Biochemist: What is the target, and where does the binder sit?

Structural biologist: It is thiamine phosphate pyrophosphorylase from Flavobacteriaceae, possibly just one domain. The binder, a nanobody, sits on helical residues and a short intervening loop. All structures and outcomes here come from computation, not experiment.

Biochemist: The target sequence is: MLVLISAERFIENEETQLKSILDNGLDVLHIRKPKASFEDLKHWLQSFEPVYRSKMVLHQHHELAKEFNLKGIHLTETFRLMLGETVEDYATSFKQENLTISTSYHQKELISKSSIFDYCFLSPVFSSISKTDYAGKLFQVQDVQQKVIALGGINSAKIPLIRKMGFSGGAVLGAVWMDEDPGQSFNKIQQQYESVFR

The starting nanobody, numbered sequentially along its chain, is: EVQLQASGGGLVQAGGSLRLSCAASGSNFEVLFMAWYRQSPGKERELVAKSLISFKYYADSVKGRFTISNDAAKNTVDLQMNSLKPEDTAVYYCNAFVKIFSGTSVRTTSVWGQGTQVTVSS

Structure prediction before any mutation:
């Protein structure tokens, strides 16, 4: 699967770019706005038609996923650890409304075998070499039965690599939103993804 | 360092009520969630109730009788225990998951209170 993650702040023209990307066949959009208030996120979601909202997976303010009949919710690693043994009790009310449940990991060995998660992110796979000279963890997940999506430093050039590493897809963030033309940047990634993961 | 201080235990007749309280204290920390556990003689420690943001969890054996509440400004969590039964007799432990700030470093850890005895007589 190919996932786009939103900009972490509300930015100018994000809604227009997201609608265009969704119209061109993106199926899964993760909304990650960690500093957004409930009211600001609710208002922002109201600016989209239901067809767009049905593709959205919400990282914060999970109650809005039920209110707007979104695609699902995402449990950050920190939130999942806070839930601990209650994670399935928390997730049950969302699953009963046919919402997807996803989460994040930073170590391959910690990936849960529980069926409560429809997919998970594993990050960082790659990292920027411009500042730290530190590479990502370069995970190998061919032996993992769960659906694992690569996150961290993913761009169009990395799509063949994540396939070789055994990932079920990729999640993109900086490659899109740091580009001058986010829509065009995503289109290149999507074309490469469709060529490699068909 | 973060410490948890629990209070409010004691002896009560079946059908009675008790309120447990737990306070977190220390420097340069943030409480992420608080919970109550209990351990009866010969049994493993079990989660009784957990409070996290708007989410509250209760063990099946206490649903409808116990209520967890927290005060984020005071870093406290309370457990109101109503309609107590002899099988509620246990040592009750408060638990907190906290962020600890040290310069630019942040770590998360679990902290436990000393426990308080609750005894329900028939």
């Amino acid at each position: 699967m190919l996932v786009l993650i939103s900009a972490e702040r509300f930015i100018e023209n994000e809604e227009t770019q997201l609608k265009s990307i969704l119209d061109n066949g993106l199926d899964v959009l993760h909304i990650r706005k960690p500093k957004a208030s409930f009211e600001d996120l609710k208002h922002w979601l109201q600016s989209f038609e239901p067809v767009y909202r049905s593709k959205m997976v919400l990282h914060q303010h999970h109650e809005l996923a039920k209110e707007f009949n979104l695609k699902g919710i995402h449990l950050t690693e920190t939130f999942r650890l806070m839930l601990g043994e209650t994670v399935e009790d928390y997730a049950t009310s969302f699953k009963q409304e046919n919402l997807t449940i996803s989460t994040s990991y930073h170590q391959k060995e910690l990936i849960s075998k529980s069926s409560i998660f429809d997919y998970c992110f594993l990050s960082p796979v790659f990292s920027s070499i411009s500042k730290t000279d530190y590479a990502g963890k370069l995970f190998q997940v061919q032996d993992v039965q769960q659906k694992v999506i690569a996150l961290g430093g993913i761009n169009s050039a990395k799509i063949p690599l994540i396939r070789k590493m055994g990932f079920s897809g990729g999640a993109v963030l900086g490659a899109v939103w740091m580009d001058e033309d986010p829509g065009q940047s995503f289109n290149k990634i999507q074309q490469q993804y469709e060529s490699v993961f068909r | 360092e973060v410490q948890l201080q629990a209070s409010g235990g004691g002896l009560v007749q079946a059908g009675g009520s008790l309120r447990l309280s737990c306070a977190a204290s220390g420097s340069n920390f943030e409480v992420l969630f608080m919970a109550w556990y209990r351990q009866s003689p010969g049994k493993e420690r079990e989660l009784v109730a957990k409070s996290l943001i708007s989410f509250k969890y209760y063990a099946d054996s206490v649903k409808g009788r116990f209520t967890i509440s927290n005060d984020a400004a005071k870093n406290t969590v309370d457990l109101q225990m109503n309609s107590l039964k002899p099988e509620d007799t246990a040592v009750y432990y408060c638990n907190a998951f906290v962020k600890i700030f040290s310069g630019t470093s942040v770590r998360t850890t679990s902290v436990w209170g000393q426990g308080t005895q609750v005894t329900v007589s028939s």

What touches what?

Structural biologist: The target offers Thr78, Phe79, Met82, Leu83, Thr86, Asp89 and Tyr90 in helices, with Gly84 and Glu85 in the loop. The nanobody engages mainly through CDR1 and CDR2, while its framework Leu47 rests against Glu85. Each variant carries substitutions in the reference, the best nanobody so far.

Biochemist: CDR1's Leu32 touches target Met82. In CDR2, Leu52 touches target Phe79, Met82 and Leu83; Phe55 touches Leu83, Thr86, Asp89 and Tyr90; and Tyr57 touches Thr86 and Asp89. Does p.Leu32Asn/p.Leu52His/p.Phe55Ile/p.Tyr57Leu weaken predicted binding?

Structural biologist: Yes, greatly, and no reliable complex emerges. Two leucines turn polar and two rings disappear, probably undermining the packing, but no single substitution can be blamed.

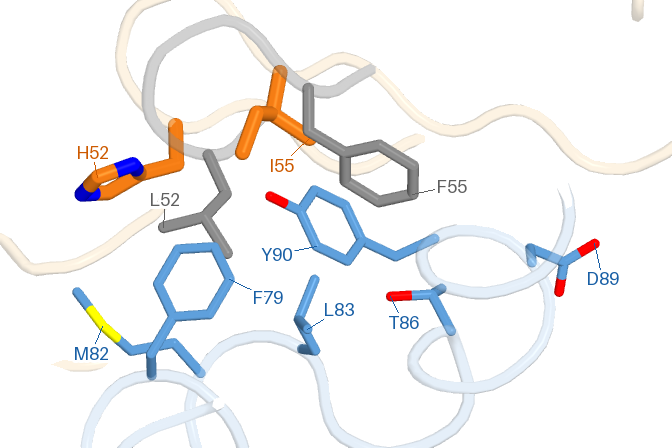
Substitutions p.Phe55Ile/p.Leu52His overlaid on the earlier pose, with old side chains gray, new ones orange and target residues, including Phe79, Leu83 and Tyr90, blue. The close-ups each come from a single predicted structure, whose polar contacts are dashed; the discussion ignores those that don't recur across predictions.

Biochemist: At those same positions, could p.Leu32Gly/p.Leu52Ile/p.Phe55Tyr/p.Tyr57Leu cost some grip?

Structural biologist: Yes, the predicted grip loosens sharply, and the pose is again uncertain. Both failed variants replace Leu32 and lose the Tyr57 ring, making those the suspects.

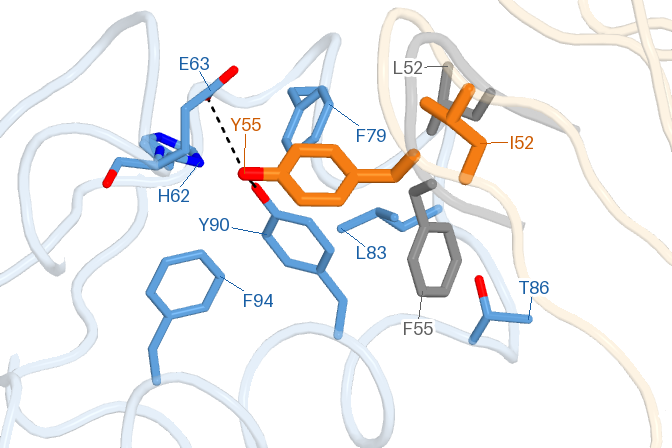
Substitutions p.Phe55Tyr/p.Leu52Ile with target Phe79, Leu83, Thr86 and Tyr90.

Biochemist: What does p.Leu52Ile alone do to affinity, given that leucine's contacts with target Phe79, Met82 and Leu83?

Structural biologist: It raises predicted affinity and becomes the reference. Ile52 keeps Met82 and Leu83 but leaves Phe79. Branching nearer the backbone may suit this hydrophobic patch, though the contacts alone don't explain the gain.

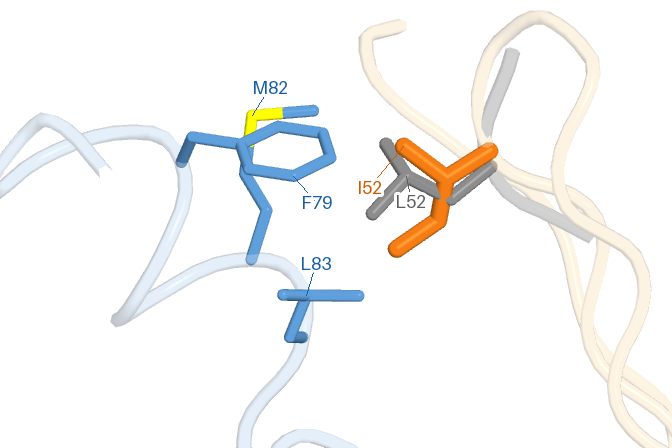
Substitution p.Leu52Ile with target Phe79, Met82 and Leu83.

Biochemist: CDR1's Phe33 touches target Met82, and Phe55 now touches Leu83, Thr86 and Tyr90. CDR3's Ser102 and Thr108 make no stable contact. True or false: p.Phe33Tyr/p.Phe55Tyr/p.Ser102Thr/p.Thr108Asn strengthens binding.

Structural biologist: True, predicted binding improves, and all four carry forward. Tyr33 stays on Met82, and the CDR3 pair remains unengaged. Tyr55 keeps the ring's packing and adds hydrogen bonds to target Asp89 and the Thr86 backbone. Its hydroxyl is a plausible contributor, though it isn't tested alone.

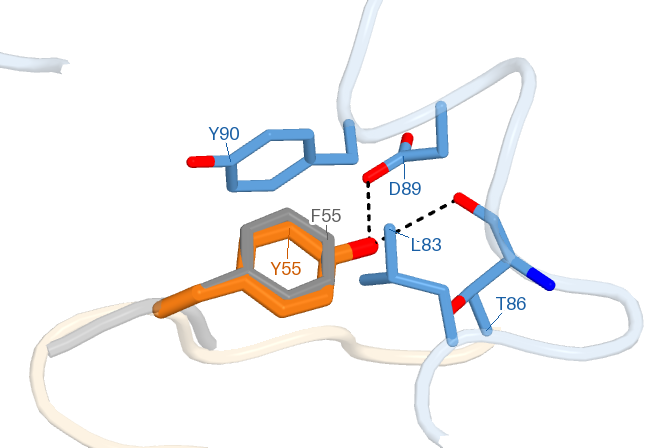
Substitution p.Phe55Tyr with target Leu83, Thr86, Asp89 and Tyr90.

Biochemist: CDR2's Ile53 only grazes target Phe79. Does p.Ile53Gly make a weaker binder?

Structural biologist: No, the prediction is a stronger one, which becomes the reference. Gly53 has no lasting target contact. Glycine allows more backbone conformations, so it may let CDR2 settle more comfortably.

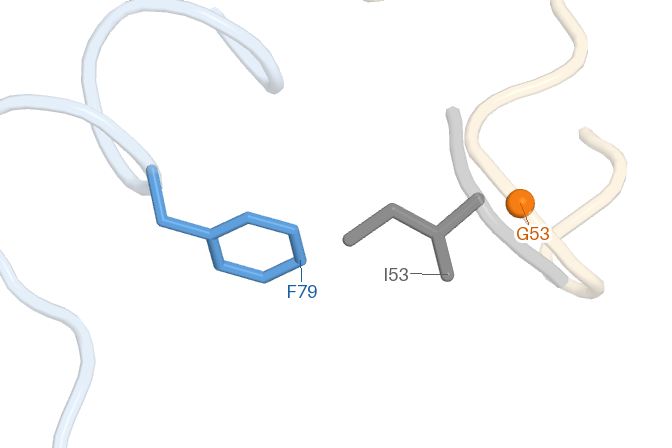
Substitution p.Ile53Gly beside target Phe79.

Biochemist: Leu32 now just brushes target Met82. Could p.Leu32Tyr loosen the grip?

Structural biologist: Yes, the modelled grip loosens, so Leu32 stays. Tyr32 does lie against Met82, but its rigid ring may fit less well. More contact need not mean a better fit.

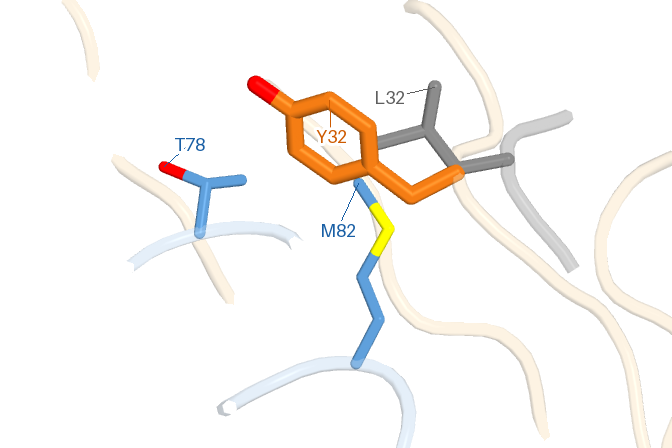
Substitution p.Leu32Tyr with target Thr78 and Met82.

Biochemist: In CDR3, Phe97 leans on target Met82, while Val106 has no consistent contact. What does p.Phe97Gly/p.Val106Ser do to affinity?

Structural biologist: Computed affinity rises, and this becomes the reference. Neither new residue holds onto the target, so the contacts give no explanation. Removing the ring might ease crowding around Met82, but the serine could matter too.

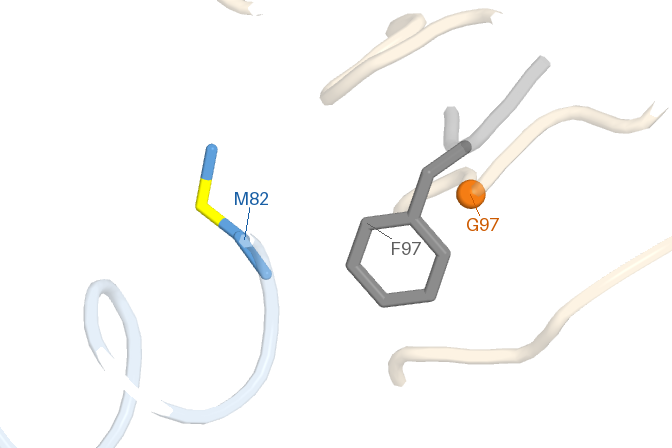
Substitution p.Phe97Gly beside target Met82.

Biochemist: Leu32 and Tyr33 both rest on target Met82. True or false: p.Leu32Phe/p.Tyr33Asp strengthens binding.

Structural biologist: False; predicted binding is much weaker. Phe32 maintains contact, but Asp33 hardly reaches Met82. A short, charged side chain is probably a poor partner for methionine, although the ring at 32 may share the blame.

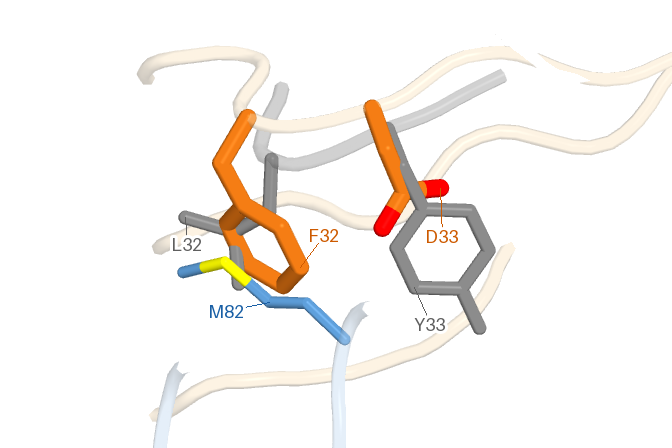
Substitutions p.Leu32Phe/p.Tyr33Asp around target Met82.

Biochemist: Leu32 touches target Met82, and Ile52 touches Met82 and Leu83. Does p.Leu32Gln/p.Ile52Leu weaken binding?

Structural biologist: No, predicted binding is about unchanged, and the reference stands. Gln32 still meets Met82, perhaps because it resembles leucine in reach and flexibility. Leu52 keeps both partners and regains Phe79.

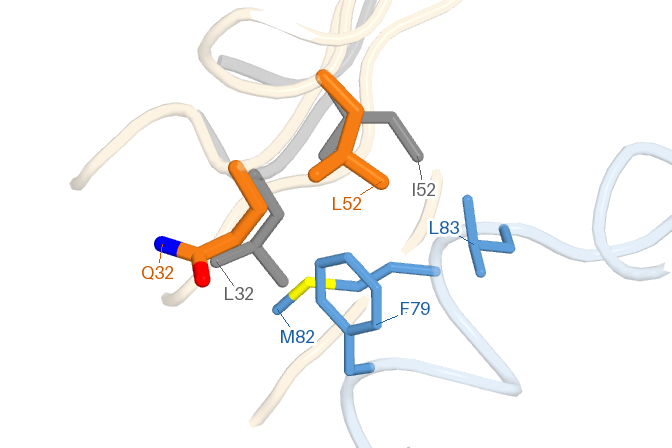
Substitutions p.Ile52Leu/p.Leu32Gln with target Phe79, Met82 and Leu83.

Biochemist: Ile52 has those same partners, and CDR3's Ser110 has no steady one. Could p.Ile52Leu/p.Ser110Asp cost some grip?

Structural biologist: No, the expected grip stays much as before, and neither is kept. Leu52 again adds target Phe79, while Asp110 remains unengaged. Isoleucine's earlier advantage may depend on its surroundings, or be masked by the accompanying substitutions.

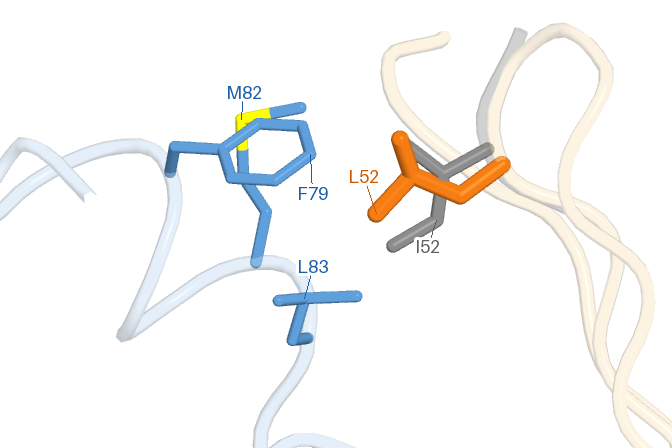
Substitution p.Ile52Leu with target Phe79, Met82 and Leu83.

Biochemist: CDR2's Lys50 hydrogen-bonds to the backbone of target Met82 and Leu83. Tyr55 lies against Leu83, Thr86 and Tyr90 and hydrogen-bonds to Asp89. What does p.Lys50His/p.Tyr55Leu do to affinity?

Structural biologist: It leaves predicted affinity about the same, and the reference stays. The nanobody docks differently, however. His50 touches target Tyr90 and hydrogen-bonds to Ser93, while Leu55 meets Lys66, Ser93 and Phe94. The tie therefore doesn't show that these residues work in the original pose.

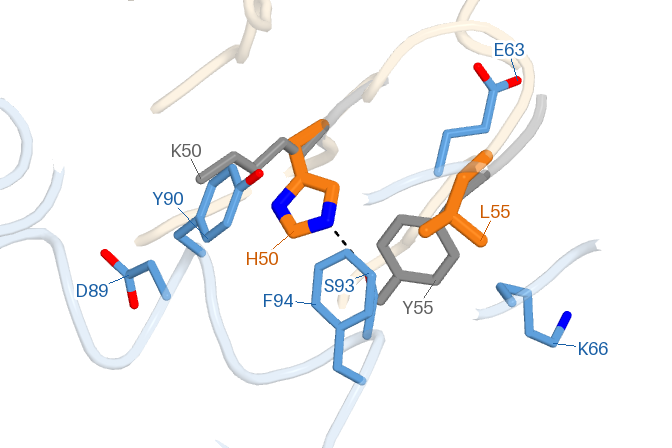
Substitutions p.Tyr55Leu/p.Lys50His, with the old binder overlaid on the new pose, near target Lys66, Tyr90, Ser93 and Phe94.

Biochemist: Leu32 and Tyr33 contact target Met82, Tyr57 contacts Thr86 and Asp89, and Asn108 skims Thr78. True or false: p.Leu32Ile/p.Tyr33Trp/p.Tyr57Leu/p.Asn108Leu strengthens binding.

Structural biologist: False; computed binding is far weaker, with no dependable pose. Reshaping both CDR1 contacts could disturb the fit around Met82, and the Tyr57 ring is again missing. These effects can't be separated here.

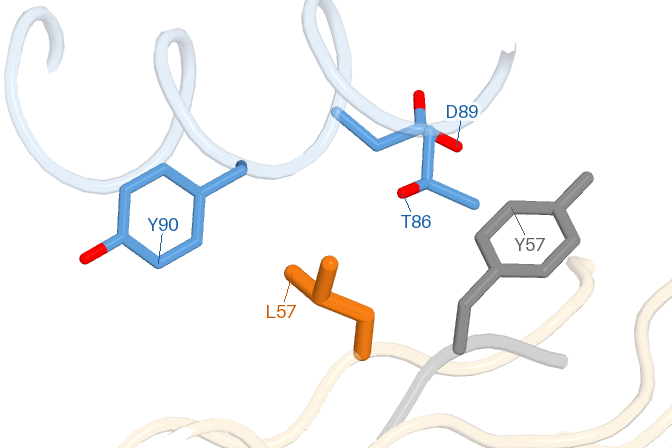
Substitution p.Tyr57Leu with target Thr86, Asp89 and Tyr90.

Biochemist: Tyr55 spans target Leu83, Thr86 and Tyr90 and bonds to Asp89. Does p.Tyr55Arg make a weaker binder?

Structural biologist: Yes, a far weaker one in the prediction, with no convincing placement. Arginine could in principle pair with Asp89, but a flexible, charged chain probably can't replace the ring's packing.

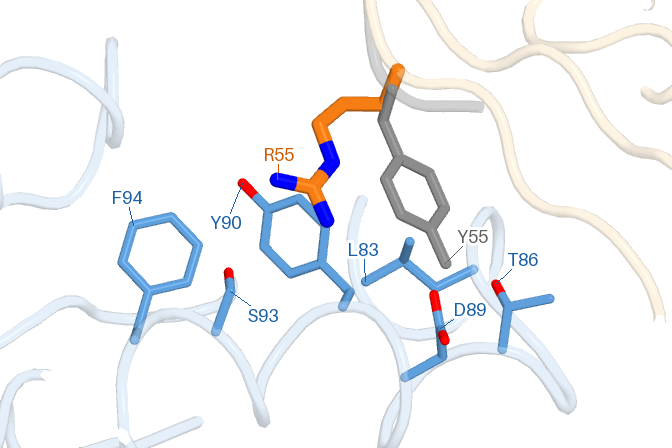
Substitution p.Tyr55Arg overlaid on the earlier pose, with target Leu83, Thr86, Asp89 and Tyr90.

Biochemist: Tyr33 touches target Met82, Gly53 is free, Tyr55 has its packing and Asp89 bond, and Asn108 grazes Thr78. Could p.Tyr33Phe/p.Gly53Glu/p.Tyr55Phe/p.Asn108Thr loosen the grip?

Structural biologist: Yes, the modelled grip loosens greatly. Phe33 keeps Met82, and Phe55 still packs but cannot hydrogen-bond to Asp89. Thr108 loses contact, Glu53 brushes Phe79, and Ile52 picks up Phe79. The missing hydroxyls and a charge replacing glycine are all plausible causes.

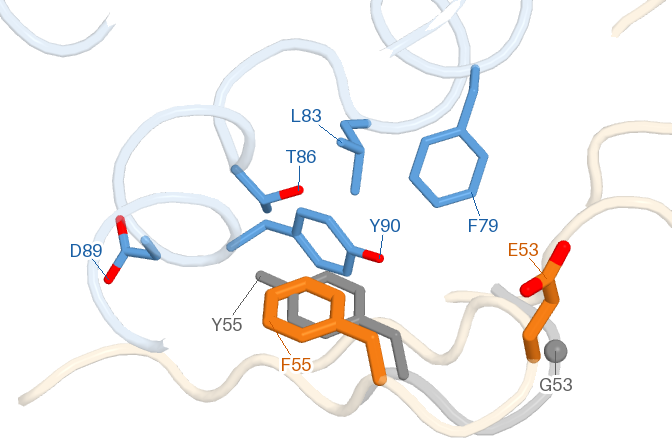
Substitutions p.Tyr55Phe/p.Gly53Glu with target Phe79, Leu83, Asp89 and Tyr90.

Biochemist: Lys50 bonds to the backbone of target Met82 and Leu83, and Tyr57 covers Thr86 and Asp89. What does p.Lys50Ser/p.Tyr57Lys do to affinity?

Structural biologist: It sharply reduces predicted affinity, leaving no trustworthy pose. Serine is probably too short to reach those backbone carbonyls, and lysine at 57 lacks a flat packing face. Either could be responsible.

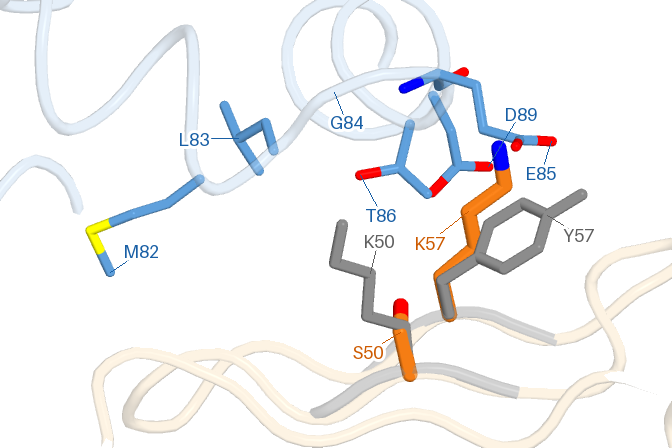
Substitutions p.Tyr57Lys/p.Lys50Ser overlaid on the earlier pose, with target Met82, Leu83, Thr86 and Asp89.

Biochemist: Leu32 sits against target Met82. True or false: p.Leu32Val strengthens binding.

Structural biologist: False; binding is predicted to be far weaker. Val32 touches Phe79 as well as Met82. Ile52 trades Met82 for Phe79, Tyr55 packs against Asp89, and Asn108 against Thr78. The shorter side chain seems to shift the interface into a poorer fit.

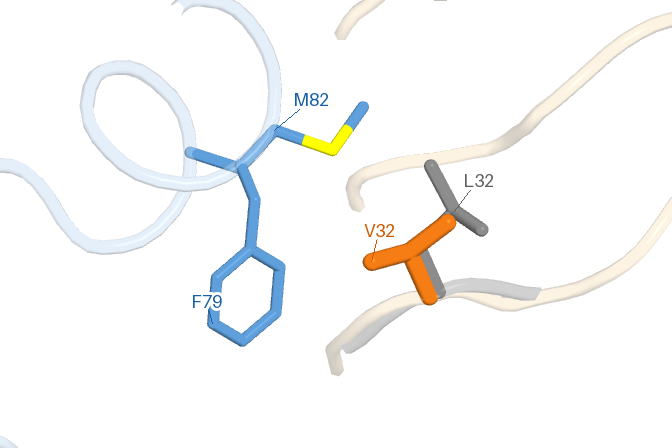
Substitution p.Leu32Val, with the old binder overlaid on the new pose, near target Phe79 and Met82.

Biochemist: Tyr57 lies across target Thr86 and Asp89. Does p.Tyr57Leu alone weaken binding?

Structural biologist: Yes, predicted binding drops steeply, and the pose becomes unreliable. Hydrophobicity alone apparently can't replace tyrosine's broad ring against these polar residues. This substitution may also account for the earlier failures that include it.

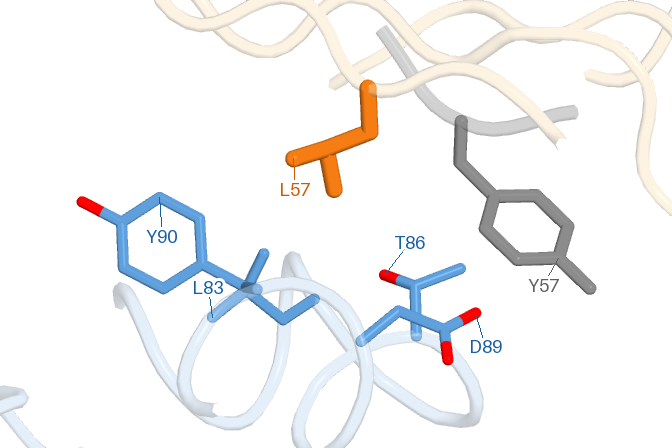
Substitution p.Tyr57Leu with target Leu83, Thr86, Asp89 and Tyr90.

Biochemist: Tyr33 rests on target Met82. Could p.Tyr33His cost some grip?

Structural biologist: Yes, much of the computed grip goes, although His33 still touches Met82. Methionine often packs well against aromatic faces, and histidine's smaller, more polar ring probably serves it less well.

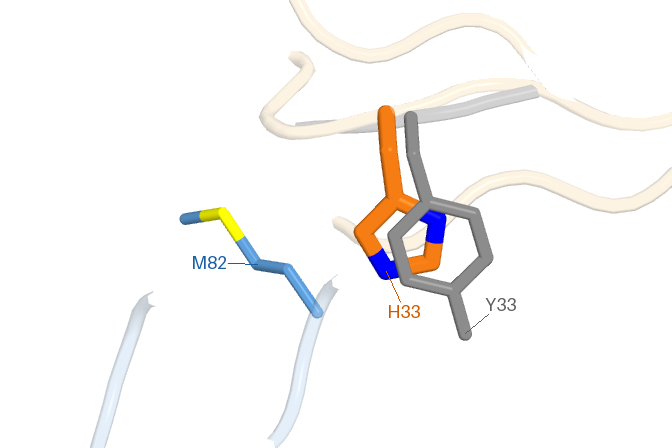
Substitution p.Tyr33His beside target Met82.

Biochemist: Which design is best overall?

Structural biologist: The one carrying p.Phe33Tyr/p.Leu52Ile/p.Ile53Gly/p.Phe55Tyr/p.Phe97Gly/p.Ser102Thr/p.Val106Ser/p.Thr108Asn. It is predicted to bind far better than the start, with a confidently modelled interface.

Its sequence is: EVQLQASGGGLVQAGGSLRLSCAASGSNFEVLYMAWYRQSPGKERELVAKSIGSYKYYADSVKGRFTISNDAAKNTVDLQMNSLKPEDTAVYYCNAGVKIFTGTSSRNTSVWGQGTQVTVSS

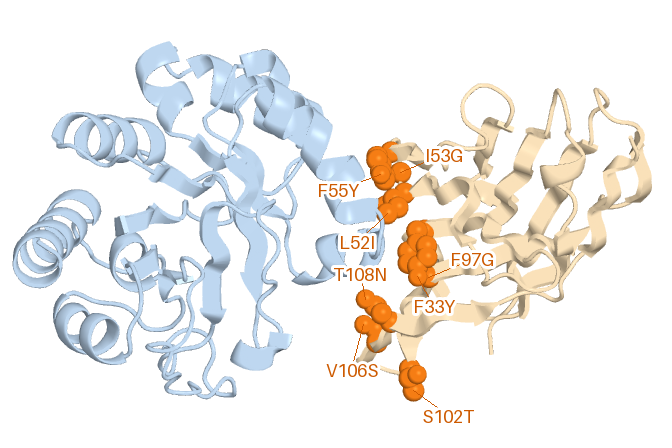
The final complex, with the target pale blue, the nanobody pale orange and side chains differing from the start as orange spheres.

Biochemist: So what does this target want from a binder?

Structural biologist: The predictions favor hydrophobic and aromatic packing around target Met82 and Leu83, from the nanobody's Leu32, Tyr33 and an isoleucine or leucine at 52. The best design also uses the long Lys50 to hydrogen-bond with the backbone there, and keeps Leu47 against target Glu85. Tyrosines are favored at 55, packing on target Leu83, Thr86 and Tyr90 while bonding to Asp89, and at 57, covering Thr86 and Asp89. Glycine is favored at nanobody position 53 and, together with Ser106, at 97.

The predictions argue against valine or tyrosine at 32, histidine at 33, arginine at 55 and leucine at 57, and probably aspartate at 33 and lysine at 57. Extra contact with target Phe79 brings no evident reward, so the favored course is to preserve the fit along the stretch from Met82 to Tyr90.